The target is epidermal growth factor receptor substrate 15-like 1, from Parasitengona, possibly a single domain of it. Its site is mostly helical, mixing nonpolar and charged side chains.

Target: MEVCANKGTPIAWVVSALDKATFDEVFQALDTDVDGFVSGSDPEVKSMFIRTGLPQNVLAHIWNLCDVKQNGQLNSEQFALAMYFINQSKFGIELPASLLPEMVPPTLRPKPTGNSGSDSILNGN

Starting binder, with two helices: SEKLKRKRRKIIILAYLMSMELMVRIRRLLEEGGASEEEIERVVEEYKKMFRKMVEEILKENN

Backbone model:
Amino acid sequence: MEVCANKGTPIAWVVSALDKATFDEVFQALDTDVDGFVSGSDPEVKSMFIRTGLPQNVLAHIWNLCDVKQNGQLNSEQFALAMYFINQSKFGIELPASLLPEMVPPTLRPKPTGNSGSDSILNGN
Amino acid sequence: SEKLKRKRRKIIILAYLMSMELMVRIRRLLEEGGASEEEIERVVEEYKKMFRKMVEEILKENN
């Protein structure tokens, strides 16, 4: 079955609802100041990642894929994606060089709009 | 208490790390036994449901 040309249909996310719920519990256990982010400089976050047993270069790649804003922090959705990639790596599945569309956290995807709002950024030129 | 909250956080993190290792081993054993990908996914999904229920029980410890 090919589903093309349906431009309004959202792409499903690789992180299932069941997995998201589980990863959110781990996120909450790490987000001790309850600011909605986990920091890559936090020793507890580093310790958890190291204890997965993956090589440091793989962990760094996973973080880089998930830290879309490149600010050293992950929110709960980005953290869940990181846990997804950790599991993929533990299963022996090669990680991508950049996020595929189905991997992009839903809240970070381009908004579907009924107007040219996104085009206004380009209208100035 | 803060000491109890800290212990619960450590338990949740440890439980997840152990769960990840168990899932990897379950998948490998099923593959070696000749299970189809469909059967493997079904078993892994059932394990995930059991694990989530266990986490929920840990979080209800103070109720």

Every structure here, and every gain or loss in binding, is computed rather than measured. Each candidate is made from, and compared with, the best design so far. Residues are the binder's unless marked as the target's.

## Candidate 1

R9A/F51I/R52E/V55A alters both helices. Arg9 rests on target Ala29 and Thr32, while Phe51, Arg52 and Val55 line target Leu18, Ala21, Thr22 and Glu25. With these edits, the binder is predicted to bind far worse. No reliable pose emerges; shorter side chains may leave gaps.

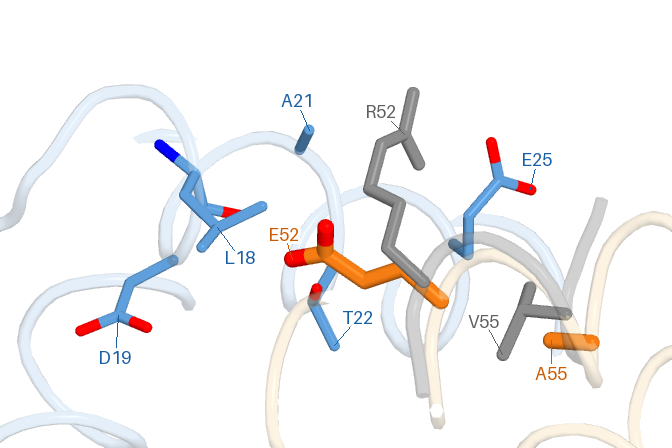
R52E/V55A overlaid on the earlier pose near target Ala21 and Glu25, with old side chains gray, new ones orange and target residues blue. Dashes in these pictures mark polar contacts in a single prediction; a bond that most other predictions lack is treated as absent in the text.

## Candidate 2

L17A/R52Y replaces Leu17, which lies against target Arg51 and Thr52, and Arg52, which hydrogen-bonds to the backbone of target Ala21. Predicted binding is far weaker. The pose is uncertain, but alanine plausibly leaves the leucine's space unfilled.

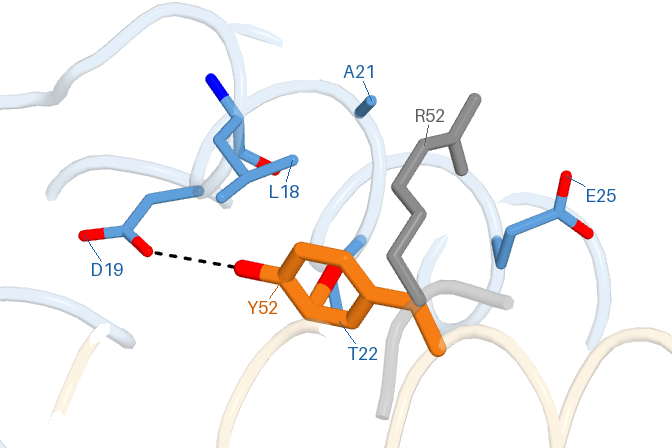
R52Y beside target Leu18 and Ala21.

## Candidate 3

R9E/Y16N/L17R/R52K changes those positions, Arg9 and also Tyr16, which touches target Phe23, Val26 and Met83 and hydrogen-bonds to target Asn87. In this variant, modelled recognition is much poorer. No dependable pose results, perhaps because polar groups replace central nonpolar packing.

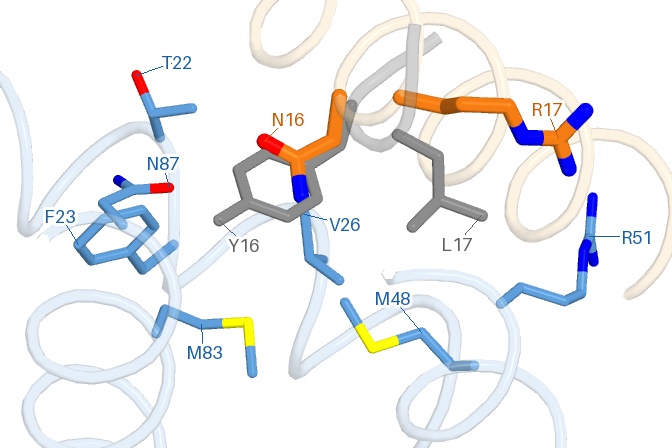
Y16N/L17R overlaid on the earlier pose near target Val26 and Arg51.

## Candidate 4

In L14E/S19Q/K49R/R52Y, Leu14 grazes target Arg51, Ser19 has no steady partner, Lys49 grazes target Leu18, and Arg52 meets target Leu18 and Ala21. If these edits are made, the binder is expected to bind better, so all are kept.

Glu14 forms a salt bridge with target Arg51, Arg49 settles against target Leu18, and Tyr52 covers target Leu18, Ala21 and Thr22. Charge pairing and broader packing may both help. Since R52Y is tolerated here, L17A is the likelier cause of candidate 2's loss.

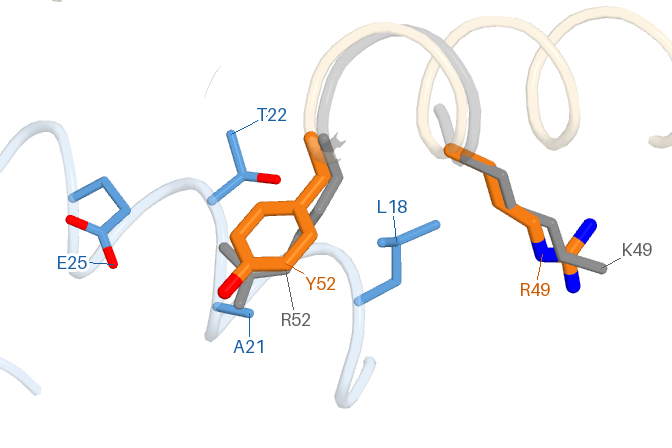
R52Y/K49R beside target Leu18, Ala21 and Thr22.

## Candidate 5

R9Q/L17Q/E21S/F51M replaces Arg9, Leu17 (now also on target Met48), Glu21 (salt-bridged to target Lys90) and Phe51 (on target Thr22). Computed binding is weaker. Both glutamines hydrogen-bond to the target's backbone, but Ser21 and Met51 lose steady contact. The new bonds apparently cannot repay the lost packing and charge pair.

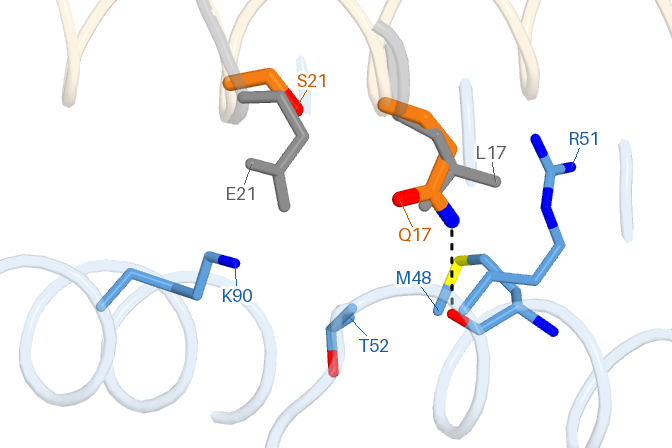
L17Q/E21S near target Met48, Arg51 and Lys90.

## Candidate 6

R9F/L17E/E45T/L59M again changes Arg9 and Leu17, with Glu45, which brushes target Leu18, and Leu59, on target Glu25. Predicted recognition is far poorer. Glu17 pairs with target Arg51 while Glu14 loses that bridge, so a second acid probably adds little, and it gives up packing on target Met48 and Thr52.

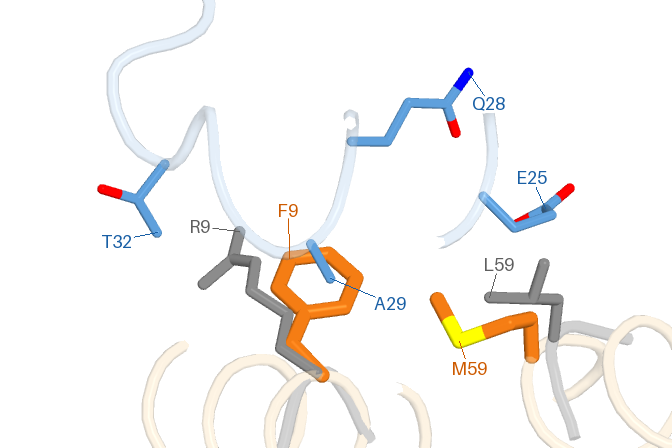
R9F/L59M near target Ala29, Thr32 and Glu25.

## Candidate 7

M23R/K48Y exchanges Met23, on target Phe91, and Lys48, salt-bridged to target Asp19. With this pair, the binder is expected to bind much worse. Arg23 still reaches the ring, but Tyr48 only skims the target, and nearby Phe51 and Tyr52 shed contacts. Losing the charge pair may loosen the second helix.

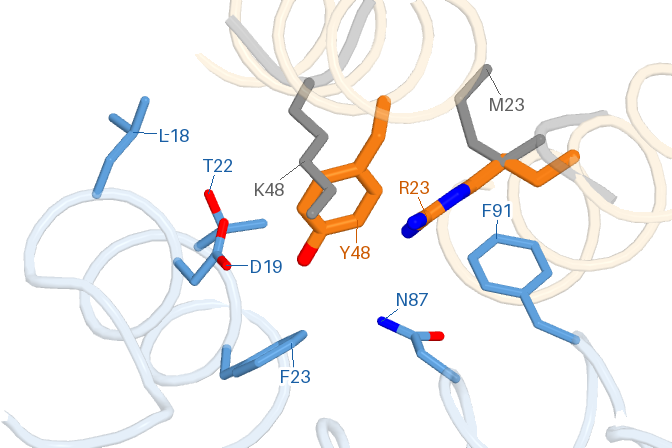
K48Y/M23R near target Asp19 and Phe91.

## Candidate 8

In I12L/M20Y/R27T/E45R, Ile12 sits on target Val26 and Ala29, Met20 on target Thr52, Ile86 and Lys90, and Arg27 on target Phe91; Glu45 is peripheral. Modelled binding is far weaker. No trustworthy pose shows why, though a rigid ring may not fit where methionine bends.

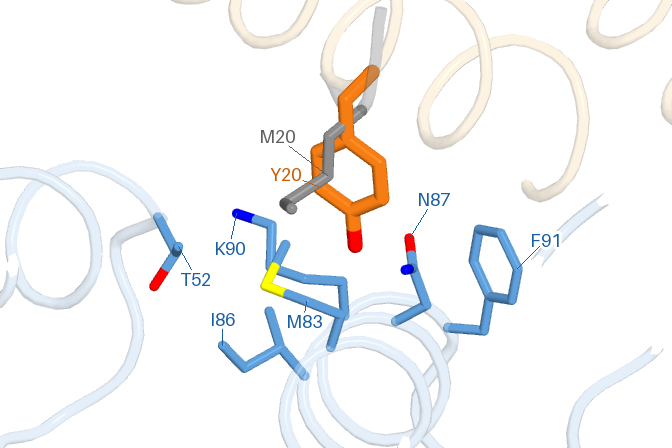
M20Y overlaid on the earlier pose near target Ile86 and Lys90.

## Candidate 9

E31K/E56Q replaces two glutamates, one on each helix, neither in steady contact with the target. Predicted recognition improves over the best design so far, and both edits carry forward. Gln56 hydrogen-bonds to target Glu25, while Lys31 finds no partner. An amide can donate a hydrogen bond where an acid would repel, which may explain the gain, although neither edit is tested alone.

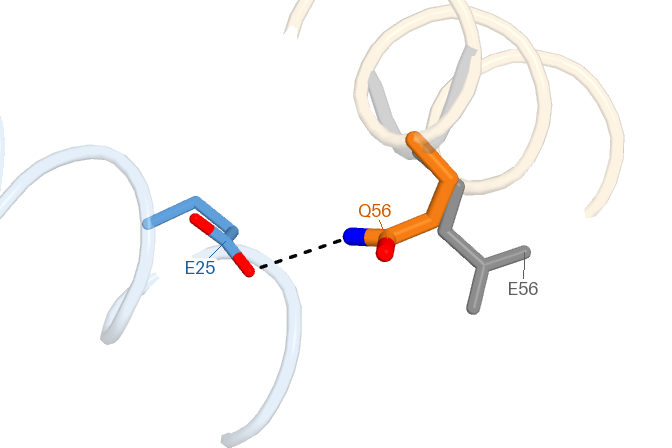
E56Q beside target Glu25.

## Candidate 10

R9K/E21L/R27L/E45A alters Arg9, Glu45 and the residues meeting target Lys90 and Phe91, Glu21 and Arg27. If these edits are made, computed binding is far worse. Lys9 trades target Thr32 for Gln28, and Leu27 keeps its partner, but Leu21 cannot form the salt bridge, a likely cost.

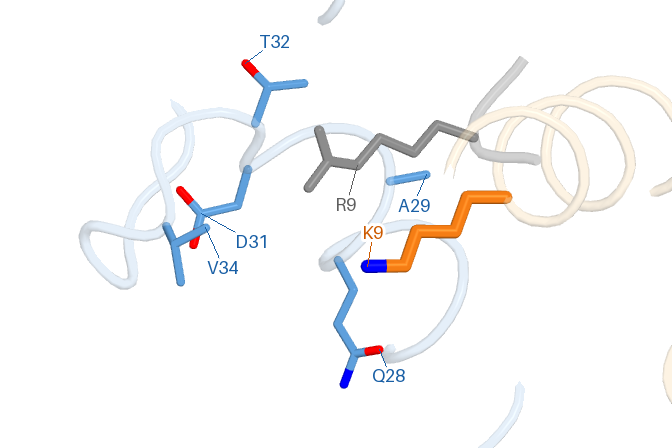
R9K near target Gln28, Ala29 and Thr32.

## Candidate 11

R9V/I12N/M20Q/M23D runs along the first helix, changing residues that pack against target Ala29, Ile86 and Phe91, among others. Predicted binding is much weaker. Gln20 hydrogen-bonds to target Asn87 but leaves target Ile86, and Asp23 loses target Phe91. Polar groups seem poor substitutes on these nonpolar surfaces.

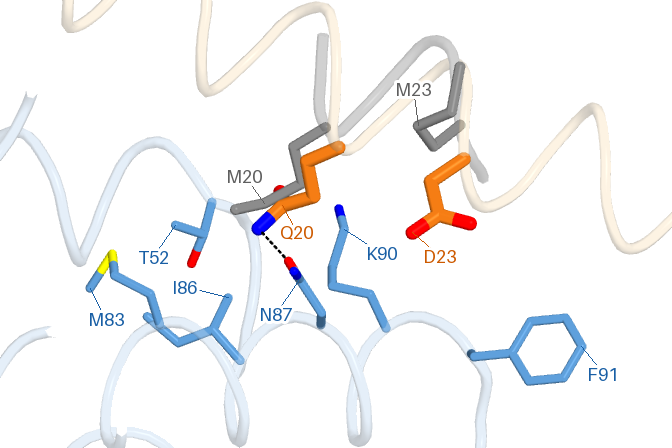
M20Q/M23D near target Ile86, Asn87 and Phe91.

## Candidate 12

E14F/R27I/F51Y/Y52M replaces Glu14, paired with target Arg51, along with Arg27 and the two aromatics on target Thr22. In this variant, modelled recognition is far poorer. The last three positions keep their partners, whereas Phe14 merely brushes target Arg51, pointing to the broken salt bridge.

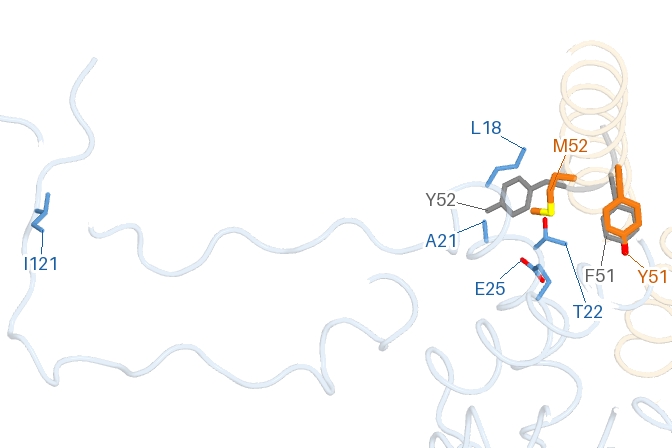
Y52M/F51Y near target Ala21 and Thr22.

## Candidate 13

M20K/M23Q/E45H/V55I changes the methionines on target Ile86 and Phe91, peripheral Glu45, and Val55 on target Glu25. With these edits, the binder is predicted to bind far worse. Most contacts persist, and Lys20 hydrogen-bonds to target Asn87, but its charge beside target Lys90 may be unfavorable.

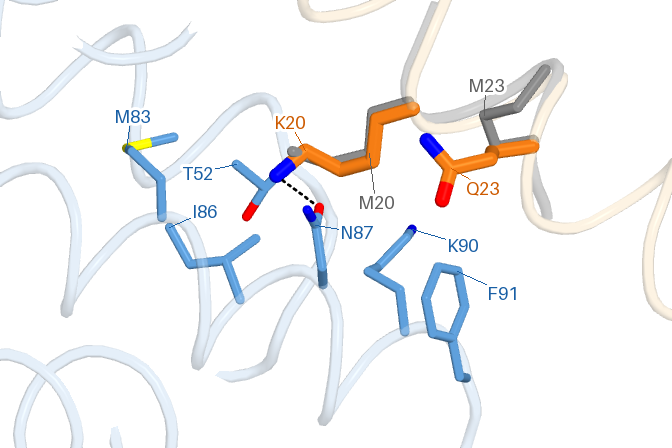
M20K/M23Q near target Asn87, Lys90 and Phe91.

## Candidate 14

M23A/V24A/R28K/E39T trims Met23 and Val24, both against target Phe91, and changes Arg28 and Glu39, which lack steady contacts. Computed binding is stronger, and all the edits are retained.

Ala24 still packs against target Lys90 and Phe91, while Ala23 barely reaches the ring. Met20 gains target Met83, and Tyr16 moves its hydrogen bond from target Asn87 to Glu25. Smaller side chains may let the helix reseat, though no single edit can be credited.

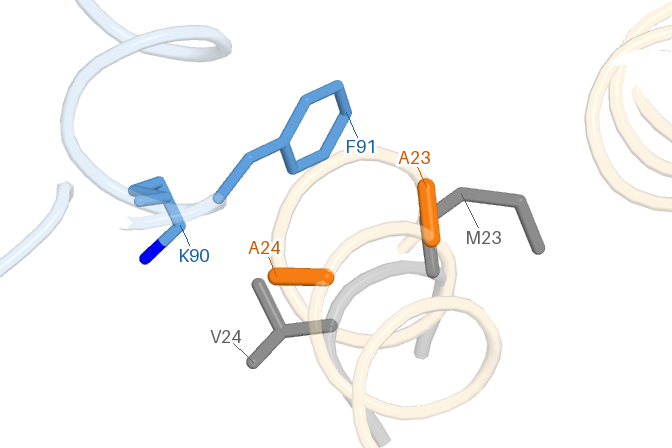
V24A/M23A beside target Lys90 and Phe91.

## Candidate 15

R9Y/E21T/Y52L/L59K replaces Arg9, the bridging Glu21, Tyr52 on target Leu18 and Ala21, and Leu59, now only grazing target Glu25. Predicted recognition is much poorer. Lys59 pairs with target Glu25, but Tyr16 loses its hydrogen bond there, and Thr21 abandons target Lys90. The new bridge seemingly cannot offset these losses.

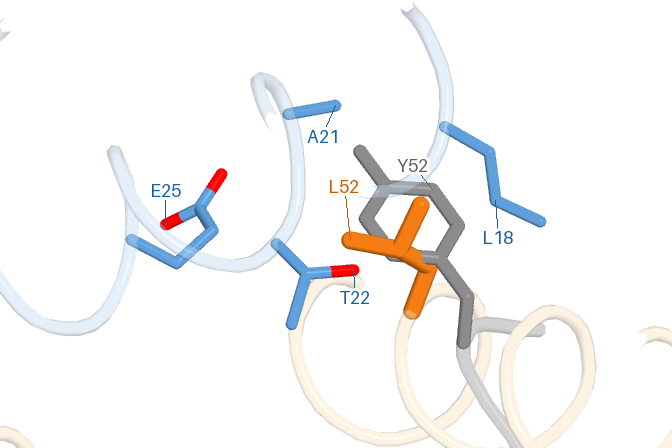
Y52L near target Leu18, Ala21 and Thr22.

## Candidate 16

E14I/E21L replaces the glutamates paired with target Arg51 and Lys90. If both edits are made, the binder is expected to bind far worse. Ile14 hardly meets target Arg51, and Leu21 rests on target Thr52. Nonpolar contact appears unable to stand in for the two salt bridges.

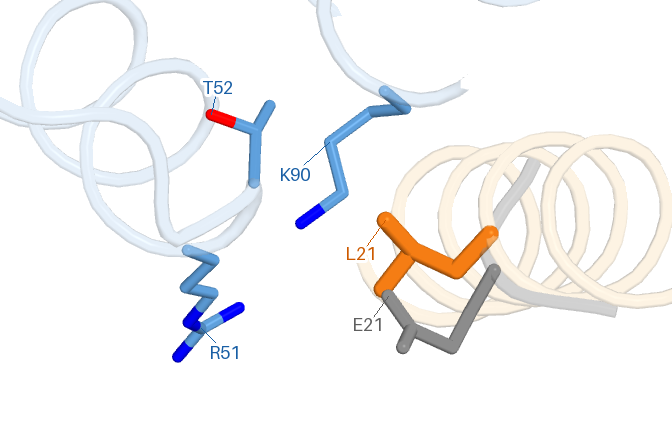
E14I/E21L's Leu21 near target Arg51, Thr52 and Lys90.

## The resulting design

Candidate 14 is the overall best, combining its edits with those of candidates 4 and 9. Its modelled interface is confident, and it is predicted to bind far better than the start.

Final binder: SEKLKRKRRKIIIEAYLMQMELAARIRKLLKEGGASEETIERVVEEYKRMFYKMVQEILKENN

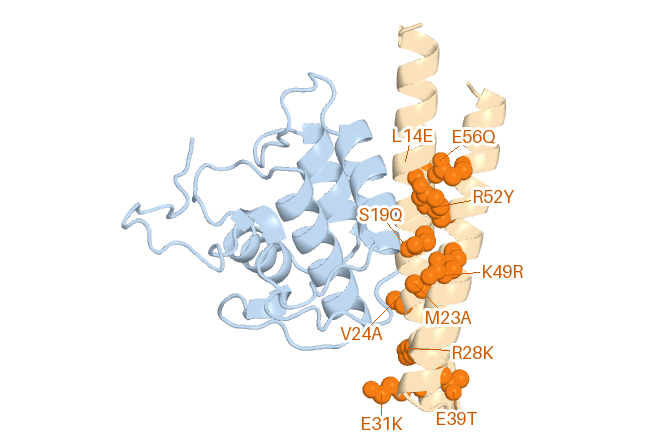
The final complex, with the target pale blue, the binder pale orange and side chains that differ from the start as orange spheres.

The predictions favor a nonpolar stripe on the first helix: Ile12 and Ile13 around target Ala29, Tyr16 over target Val26, Leu17 against target Met48 and Thr52, and flexible Met20 against target Met83 and Ile86. Small residues at 23 and 24 suit the approach to target Phe91, with Arg27 and Arg9 packing at the stripe's ends.

Around it they favor complementary charges: Glu14 for target Arg51, Glu21 for target Lys90 and Lys48 for target Asp19. Arg49 and Tyr52 cover target Leu18, while Tyr16 and Gln56 offer hydrogen bonds to target Glu25.

Because edits come in groups, individual preferences remain inferences. The predictions argue against shrinking Leu17, putting polar residues at 17 or 20, leaving an acid at 56, and trading salt bridges for nonpolar bulk.